Mutating an antibody Fv against an HTH deoR-type domain-containing protein

The target was an HTH deoR-type domain-containing protein from Eubacteriales.

Target sequence: MRPNERRRKILELMNLRRYDTMQHLAEEFGVSRMTIYRDFLTLAEEYPFIHTIGRSGGVSLPDGYYLSRKYLSPDQADAIRRNLNNVTAQDREIFQSILNDFAWSE

Starting Fv, numbered sequentially along each chain: VH: EVQLVQSGAEVKKPGSSVKVSCKASGYTFTYHAISWVRQAPGQGLEWMGEIDPERDTAYYAQKFQGRVTITADESTSTAYMELSSLRSEDTAVYYCARFGPLGDPMDYWGQGTLVTVSS VL: NFMLTQPHSVSESPGKTVTISCTRSSGSIDELLLQWYQQRPGSAPTTVIYRGNKRPSGVPDRFSGSIDSSSNSASLTISGLKTEDEADYYCQSYDMDFDDLVFGGGTKLTVL

In silico complex, binder last:
């Protein structure tokens, strides 16, 4: 998975979950805890992540803070991908732009 | 301006408890963890634990597990550290410190609270 | 937990350069997890270096930090020493295995 794709997925997961540990995210994405930490350092330049340390410490988004931009669910993105060849050539480029802007990259 | 103002010095007897307060101002209290660090006279810095005030969840260094209780009161923007079963070696200056944004160190420190444990 | 080992004391003359070392006992040192604090007598610590080599606003550029992965150590370098630099200096890192903070033992800097 490309780092920018992983970071966008982390951001969406955190918006949904509100809190997670770096260990849990590392296991989920199949990368080291240090890779997840570096991802959060990048994200923290733009988003107000809170980091706690300690035995069960992790990262959270502040209560009431939510992303203004919504992304397609995996099922929604996959449905669009499966049907790209079933739309007009004119519309195909528009649907591809929707995937580019609002779906997780493969 | 970010400020952390701690309660005043205390003199305690062995076996008693002490509770130190740390009042925060100048920022959104739940956006930053508060850490507690102590320093015995002539000694180095020792991390005791911290609190996540949003989750109201405290985390403790292994050495202090069972003797320290860290709490926060969001309504007063105040963190507390209580250390029980005091011994003479617990004589130290106790600091609260705010963590900065993710990846940054403790960026603001309280003035310190001297706790003296003597018979 | 790993240990962070610092020299107990260092001294140097005004205008000269001093380097304070911080060696991690086990596991690899990582600059993103490494901080330096300055503590003047009777005062709370203040950050002079974070993430291995970055300076907070207001810290003079004569303070610098570096990592040497071959010796598993960090260094705080203070050039153009001033008498006000006389203080205790602590390195600190996050221990990801125990999820806690480790401080070095501290180094007393004397400016003669």
């Amino acid at each position: 998975m490309r780092p920018n794709e992983r970071r966008r997925k982390i951001l969406e997961l955190m918006n949904l979950r509100r809190y997670d540990t770096m260990q849990h995210l590392a296991e989920e994405f199949g990368v080291s805890r240090m890779t997840i930490y570096r991802d959060f350092l990048t994200l923290a330049e733009e988003y107000p992540f809170i980091h706690t340390i300690g035995r069960s410490g992790g990262v959270s988004l502040p209560d009431g803070y939510y992303l203004s931009r919504k992304y397609l669910s995996p099922d929604q993105a996959d449905a669009i991908r499966r049907n790209l060849n079933n739309v007009t050539a004119q519309d195909r480029e528009i649907f591809q732009s929707i995937l580019n802007d609002f779906a997780w990259s493969e | 301006e970010v400020q952390l103002v701690q309660s005043g010095a205390e003199v305690k007897k062995p076996g008693s408890s002490v509770k130190v307060s740390c009042k925060a101002s100048g920022y959104t209290f739940t956006y930053h963890a508060i850490s507690w660090v102590r320093q015995a006279p002539g000694q180095g810095l020792e991390w005791m634990g911290e609190i996540d005030p949003e989750r109201d969840t405290a985390y403790y260094a292994q050495k202090f597990q069972g003797r320290v209780t860290i709490t926060a009161d969001e309504s007063t923007s105040t963190a507390y550290m209580e250390l029980s079963s005091l011994r003479s070696e617990d004589t130290a200056v106790y600091y609260c410190a705010r963590f900065g944004p993710l990846g940054d160190p403790m960026d603001y420190w309280g003035q310190g609270t001297l706790v003296t444990v003597s018979s | 937990n790993f240990m962070l080992t610092q020299p107990h004391s260092v001294s140097e003359s005004p205008g000269k350069t001093v380097t304070i070392s911080c060696t991690r006992s086990s596991g690899s040192i990582d600059e993103l997890l490494l901080q330096w604090y300055q503590q003047r007598p009777g005062s709370a610590p203040t950050t002079v270096i974070y993430r291995g080599n970055k300076r907070p606003s207001g810290v003079p550029d004569r303070f610098s930090g570096s990592i040497d992965s071959s010796s598993n150590s960090a260094s705080l370098t203070i050039s153009g020493l001033k008498t006000e630099d006389e203080a205790d200096y602590y390195c600190q890192s996050y221990d990801m295995d125990f999820d806690d903070l480790v401080f070095g033992g501290g180094t007393k800097l004397t400016v003669l």

All structures and binding effects here were computed, not measured.

The first variant changed L to F at heavy-chain position 102, L to G at light-chain position 33 and L to Y at light-chain position 101. Heavy-chain L102 had sat among target F40, L41, A44, H51 and V59, while light-chain L33 met target M34 and Y37, and light-chain L101 met target I53. The set was predicted to be neutral and was not kept. The phenylalanine added target M22, Y37 and F49, with a backbone hydrogen bond to F49; the tyrosine held I53, and the glycine made no stable contact. A gain and a loss may have cancelled.

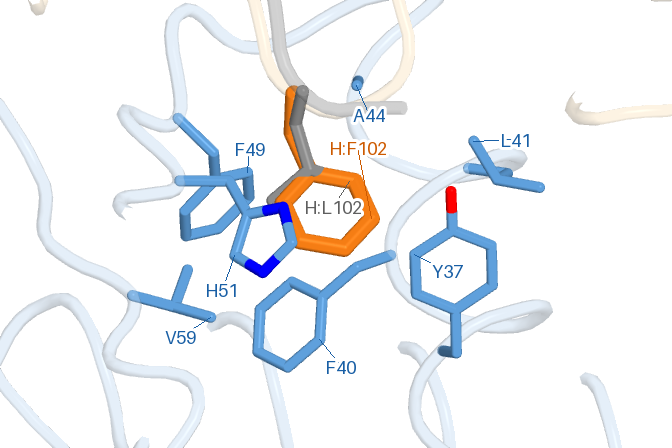
Heavy-chain L to F at position 102 among target Y37, F40, L41, F49 and H51, with the old side chain gray, the new one orange and target residues blue. The close-ups each come from a single predicted structure, whose polar contacts are dashed; the discussion ignores those that don't recur across predictions.

Next came heavy-chain T to V at position 30, E to F at position 50 and D to Q at position 52. T30 had grazed target I50, both acids had touched target T52, and E50 had also hydrogen-bonded to the target I53 backbone. The variant scored level with the start, which remained the running best. V30 lost contact, F50 lay against T52 and I53 without the hydrogen bond, and Q52 gained one to T52. Neither negative charge appeared essential.

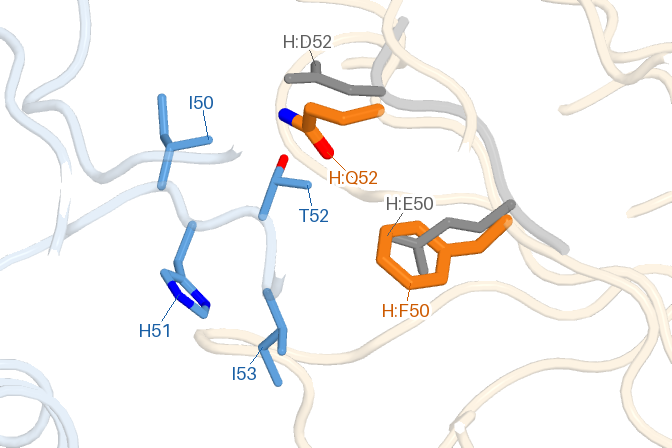
Heavy-chain E to F at position 50 and D to Q at position 52 near target T52 and I53, with the old binder superposed on the new pose.

The third variant made heavy-chain Y to N at position 31 and F to K at position 99, whose rings had rested on target P62 and I53 respectively. It came out far ahead in the prediction and became the running best. N31 still touched P62, K99 only brushed target H51 and I53, and new hydrogen bonds joined heavy-chain L102 to the target F49 backbone and light-chain D99 to the target S56 backbone. Removing the rings may have let neighboring loops settle, though neither mutation could be credited alone.

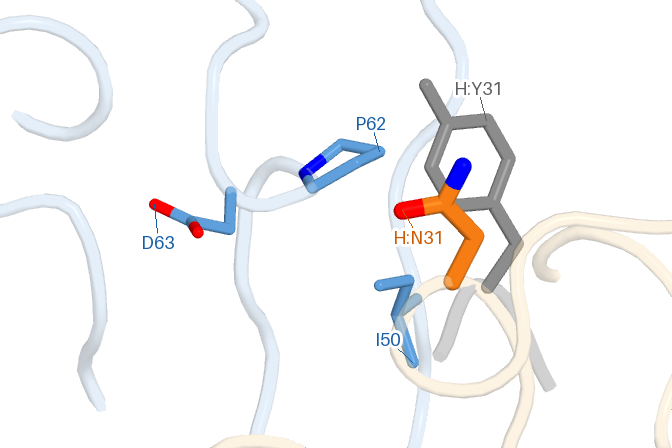
Heavy-chain Y to N at position 31 beside target I50, P62 and D63.

The fourth variant combined heavy-chain D to K at position 52 with light-chain L to Y at position 32 and D to Q at position 99. D52 had touched target T52, L32 had lain against target M34, R38 and L41, and D99 had formed a salt bridge with target R33. It scored far below the running best. No reliable pose emerged, so the lost charge pair was only one possible cause.

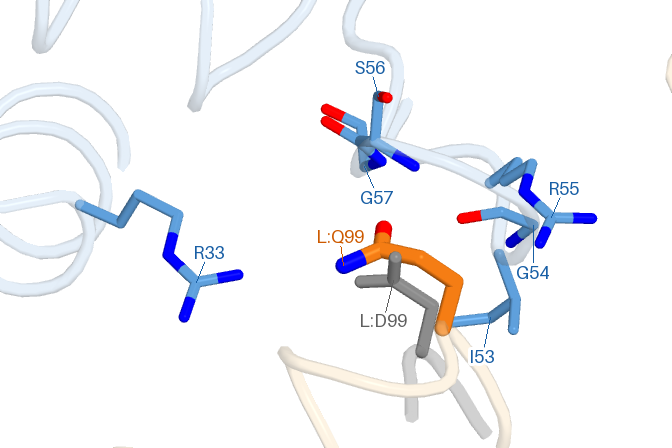
Light-chain D to Q at position 99 with target R33, G54, R55 and S56.

Heavy-chain T to I at position 30 and G to S at position 103 followed. Both residues had been peripheral, T30 near target I50 and G103 near target Y37 and L41. The pair underperformed in silico and was dropped. I30 grazed target D63 and S103 hydrogen-bonded to target H51, but the light chain lost contacts at target M34 and R55. A side chain at 103 may have disturbed a loop shape that glycine allowed.

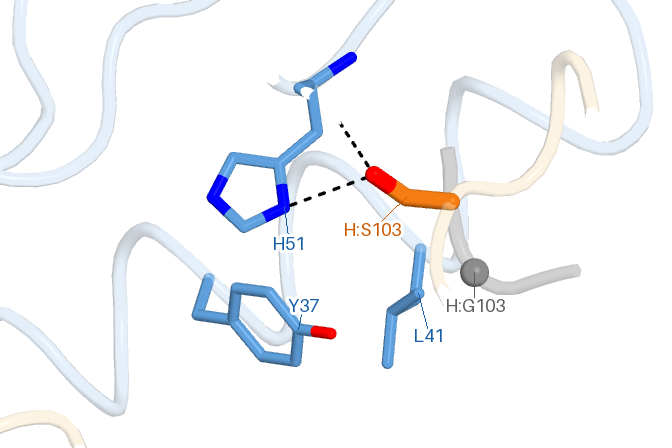
Heavy-chain G to S at position 103 near target Y37, L41 and H51.

The sixth variant carried heavy-chain Y to N at position 59 and P to M at position 101, plus light-chain D to W at position 30. Y59 had covered target T52, I53 and G54, P101 had scarcely reached target F49, and D30 had paired with target R38. It was predicted to bind more tightly and became the running best. N59 stayed on I53 and G54, M101 reached target P48 and I50, and W30 traded the salt bridge for packing against target M34, Y37, R38 and L41. Added nonpolar contact plausibly helped, although each mutation's share was unknown.

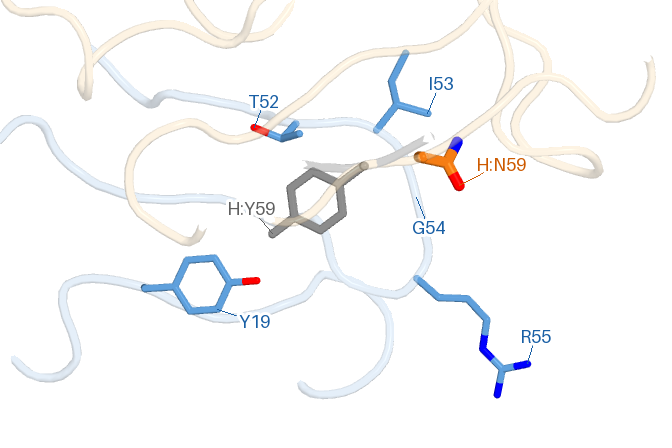
Heavy-chain Y to N at position 59 beside target T52, I53 and G54.

The seventh variant made heavy-chain N to Y at both position 31 and position 59. N31 had touched target I50 and P62, and N59 target I53 and G54. This was predicted to be strongly deleterious. Y31 added a hydrogen bond to the target D63 backbone, but Y59 held only G54, and heavy-chain M101 moved from target P48 and I50 to F40 and H51. At least one site seemed to favor the smaller side chain.

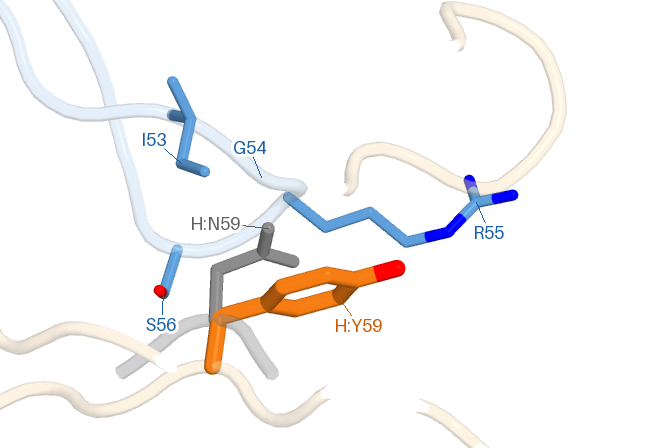
Heavy-chain N to Y at position 59 with target I53 through S56.

The eighth variant changed heavy-chain M to V at position 101 and L to N at position 102, and light-chain L to F at position 101. The methionine had contacted target P48 and I50, L102 the pocket around target F40 and L41, and the light-chain leucine target I53. It fell far behind in the prediction, and the complex could not be modelled with confidence. A polar amide in a largely hydrophobic pocket was a plausible but unisolated cause.

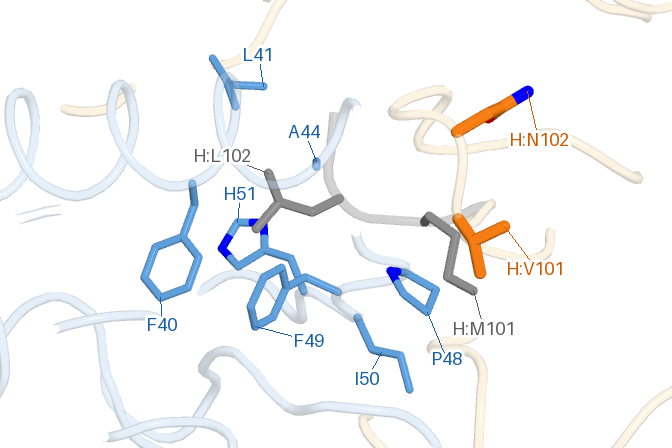
Heavy-chain L to N at position 102 and M to V at position 101, placed on the earlier pose near target F40, L41, P48 and I50.

Heavy-chain N to Y at position 59 was then paired with G to R at position 103. N59 had lain on target I53 and G54, while G103 skimmed target Y37 and L41. The variant was predicted to bind much more weakly. Y59 spread to target T52 and G57 and R103 reached target A44, but heavy-chain M101 lost target I50 and L102 lost target V59. The extra bulk may have displaced more useful contacts.

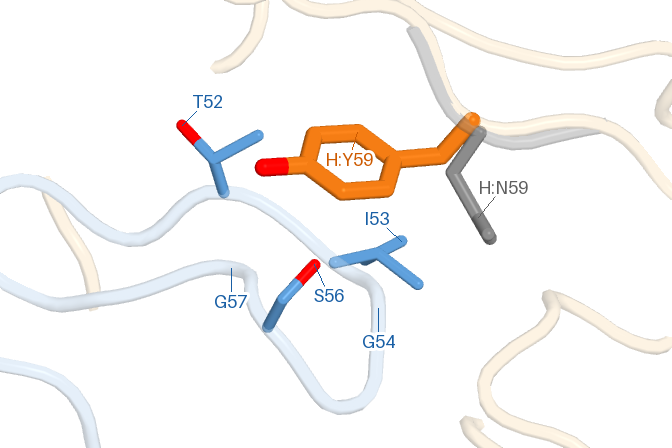
Heavy-chain N to Y at position 59 near target T52, I53, G54 and G57, with the old binder overlaid on the new pose.

The tenth variant made heavy-chain N to R at position 31, previously against target I50 and P62, and G to R at position 103, at the edge of target Y37 and L41. It underperformed badly in silico. R31 touched target P62 and W104, R103 hardly reached L41, and light-chain W30 lost L41. Every replacement of G103 had accompanied a decline, suggesting a need for glycine, though none was tested alone.

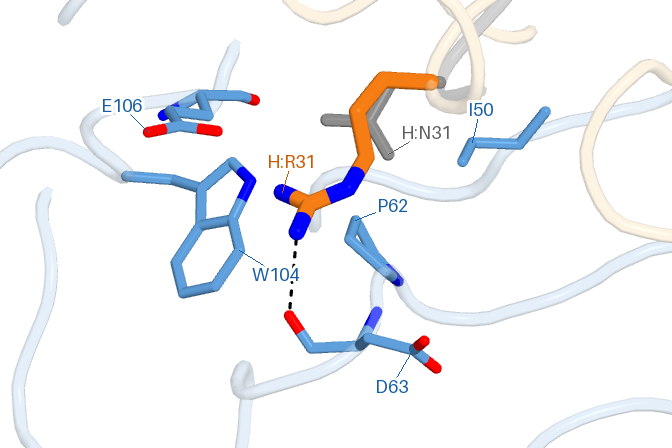
Heavy-chain N to R at position 31 near target I50, P62 and W104, with the old binder fitted to the new pose.

The next mutations were light-chain D to W at position 99 and L to V at position 101. D99 had paired with target R33 and touched G54, and L101 had met target I53. The variant scored far below the running best. W99 lay instead against target M22, Y37 and H51, while V101 had no lasting contact. Light-chain D97 took over R33, apparently without making up for the rearrangement.

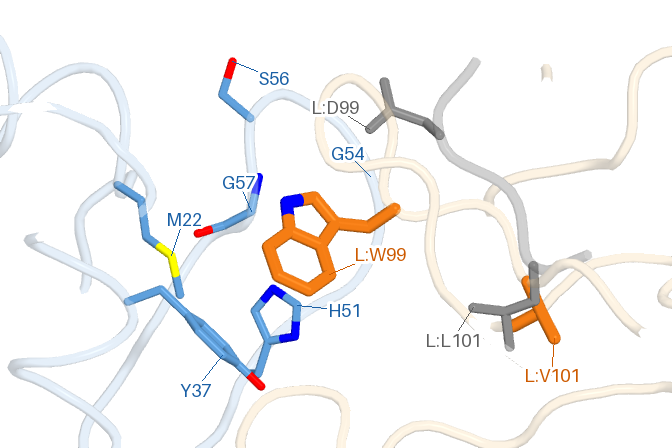
Light-chain D to W at position 99 and L to V at position 101 with target M22, Y37, H51 and G54, the old binder superposed on the new pose.

The twelfth variant changed heavy-chain M to L at position 101, which had touched target P48 and I50, and light-chain D to N at position 99, the partner of target R33. The pair was predicted to be strongly deleterious. The leucine kept only P48, and the asparagine touched target G54 while R33 again turned to light-chain D97. Asparagine resembles aspartate in shape but lacks its charge, so the lost salt bridge was a candidate cause, as was the lost I50 contact.

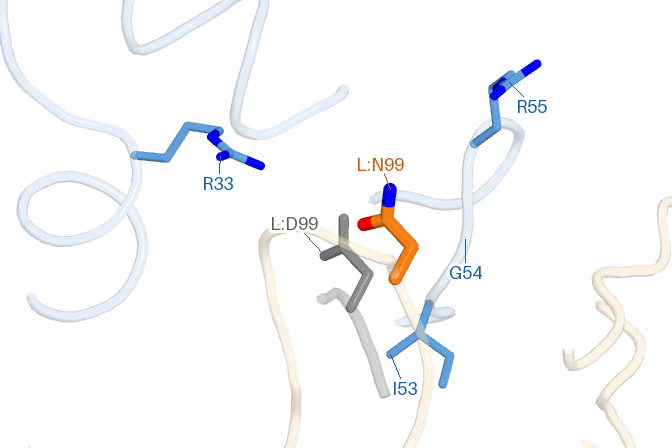
Light-chain D to N at position 99 beside target R33 and G54.

The thirteenth variant made heavy-chain L to F at position 102 and light-chain W to D at position 30. L102 had occupied the pocket of target F40, L41, A44, F49, H51 and V59, and W30 had covered target M34, Y37, R38 and L41. It outperformed the running best in silico and replaced it. F102 gave up A44 but reached target M22 and Y37, and D30 regained its salt bridge to R38. The ring probably filled the pocket more fully, a benefit perhaps masked by its companions in the first variant, but the restored charge may also have contributed.

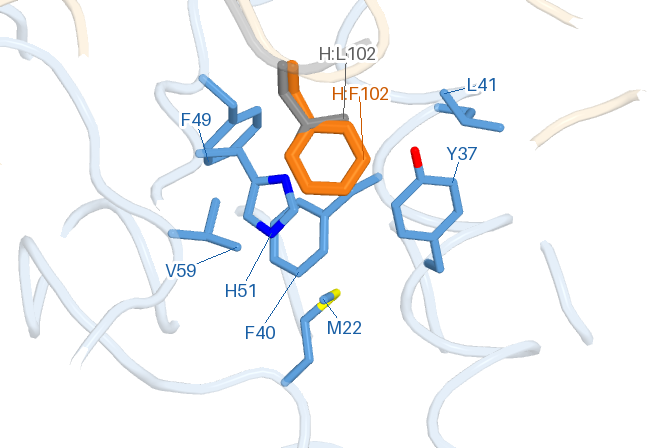
Heavy-chain L to F at position 102 among target M22, Y37, F40, F49 and H51.

Heavy-chain N to L at position 59 was then tried with light-chain L to F at position 32. N59 by now hydrogen-bonded to the target I53 backbone, and L32 touched target M34, R38 and L41. The variant was predicted to bind far more weakly. L59 only grazed I53, and F32 lacked the M34 contact. A leucine side chain cannot hydrogen-bond, which may explain part of the loss.

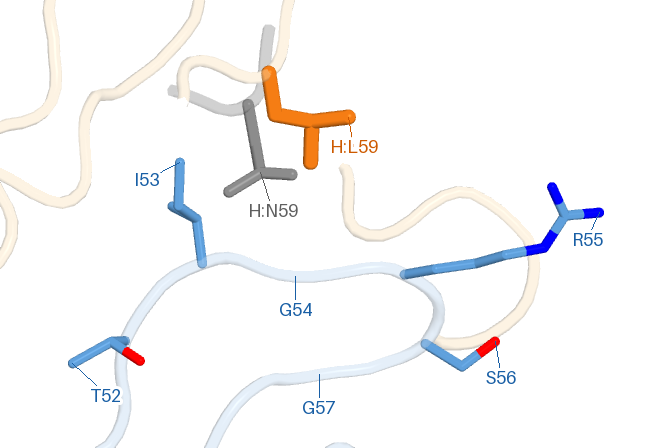
Heavy-chain N to L at position 59 along target T52 through G57.

The fifteenth variant paired heavy-chain M to L at position 101, on target P48 and I50, with light-chain D to E at position 100, at the fringe of target I53. It was predicted to be neutral and was not kept. The leucine again held only P48, and E100 stayed marginal. This tolerance pointed to light-chain D99 as the costly loss in the twelfth variant, although the backgrounds differed. Heavy-chain N59 also lost its hydrogen bond here, so that bond alone seemed not to explain the preference for asparagine.

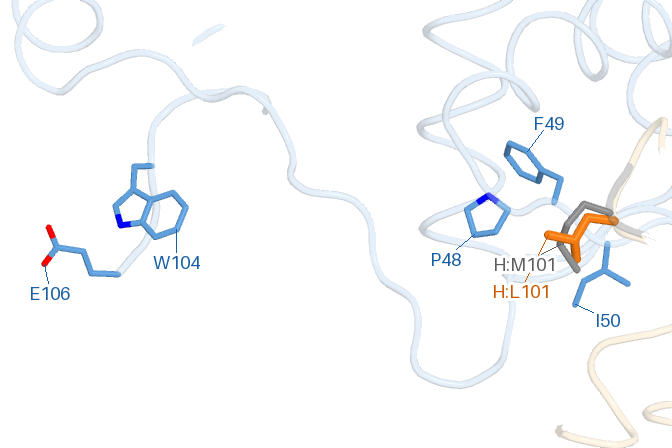
Heavy-chain M to L at position 101 near target P48, F49 and I50.

The sixteenth variant made heavy-chain A to Y at position 33, N to Q at position 59 and F to V at position 102. A33 had touched target T52, N59 target I53 and G54, and F102 the hydrophobic pocket. It came out far behind in the prediction. The pose shifted, leaving Y33 and V102 without stable contacts and Q59 just brushing target R55. Crowding near T52 and an underfilled pocket could both have contributed.

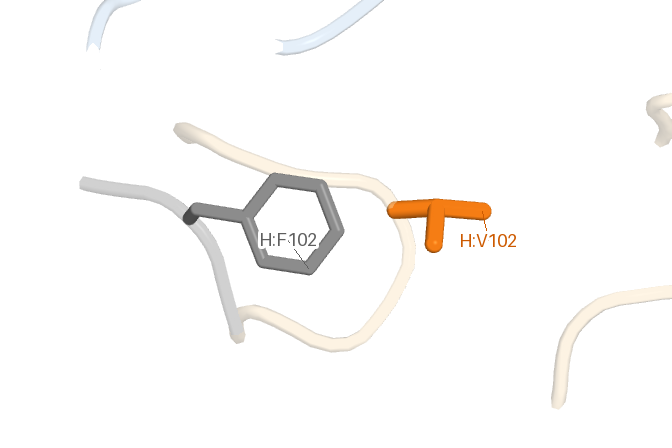
Heavy-chain F to V at position 102, with the old binder overlaid on the new pose and no target residue near enough to draw.

The overall best was the thirteenth variant, which scored far above the start and had a confidently predicted interface. It carried heavy-chain N31, N59, K99, M101 and F102, with the light chain back at its starting sequence.

Final Fv: VH: EVQLVQSGAEVKKPGSSVKVSCKASGYTFTNHAISWVRQAPGQGLEWMGEIDPERDTANYAQKFQGRVTITADESTSTAYMELSSLRSEDTAVYYCARKGMFGDPMDYWGQGTLVTVSS VL: NFMLTQPHSVSESPGKTVTISCTRSSGSIDELLLQWYQQRPGSAPTTVIYRGNKRPSGVPDRFSGSIDSSSNSASLTISGLKTEDEADYYCQSYDMDFDDLVFGGGTKLTVL

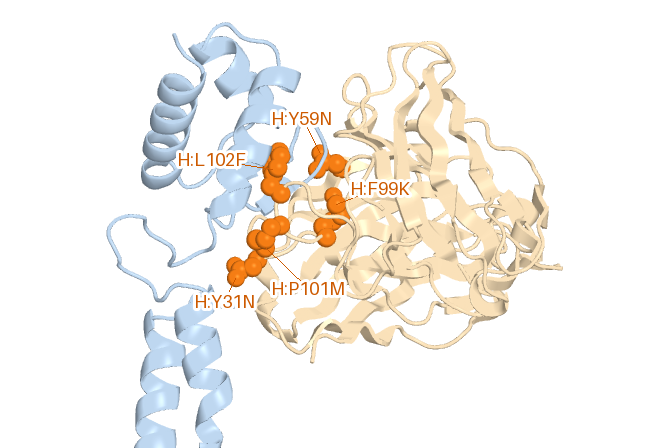
The final complex, with the target pale blue, the binder pale orange and side chains that differ from the start as orange spheres.

The predictions favored a large hydrophobic residue at heavy-chain position 102, phenylalanine in the best design, in the target pocket lined by M22, Y37, F40, L41, F49, H51 and V59. Beside it, methionine or leucine at heavy-chain position 101 suited target P48. They also favored asparagine at heavy-chain positions 31 and 59, near target I50 and I53, with lysine at 99 and glycine at 103. On the light chain, they favored aspartate at 99 opposite target R33, and the best design kept leucines at 32 and 33 against the target helix bearing M34 and Y37. Light-chain position 30 accepted either aspartate or tryptophan.

The predictions disfavored small or polar residues at heavy-chain position 102, larger residues at heavy-chain positions 31, 59 and 103, aromatic rings at light-chain position 32, and loss of the charge at light-chain position 99. Because mutations always came in groups, each of these preferences remained an inference.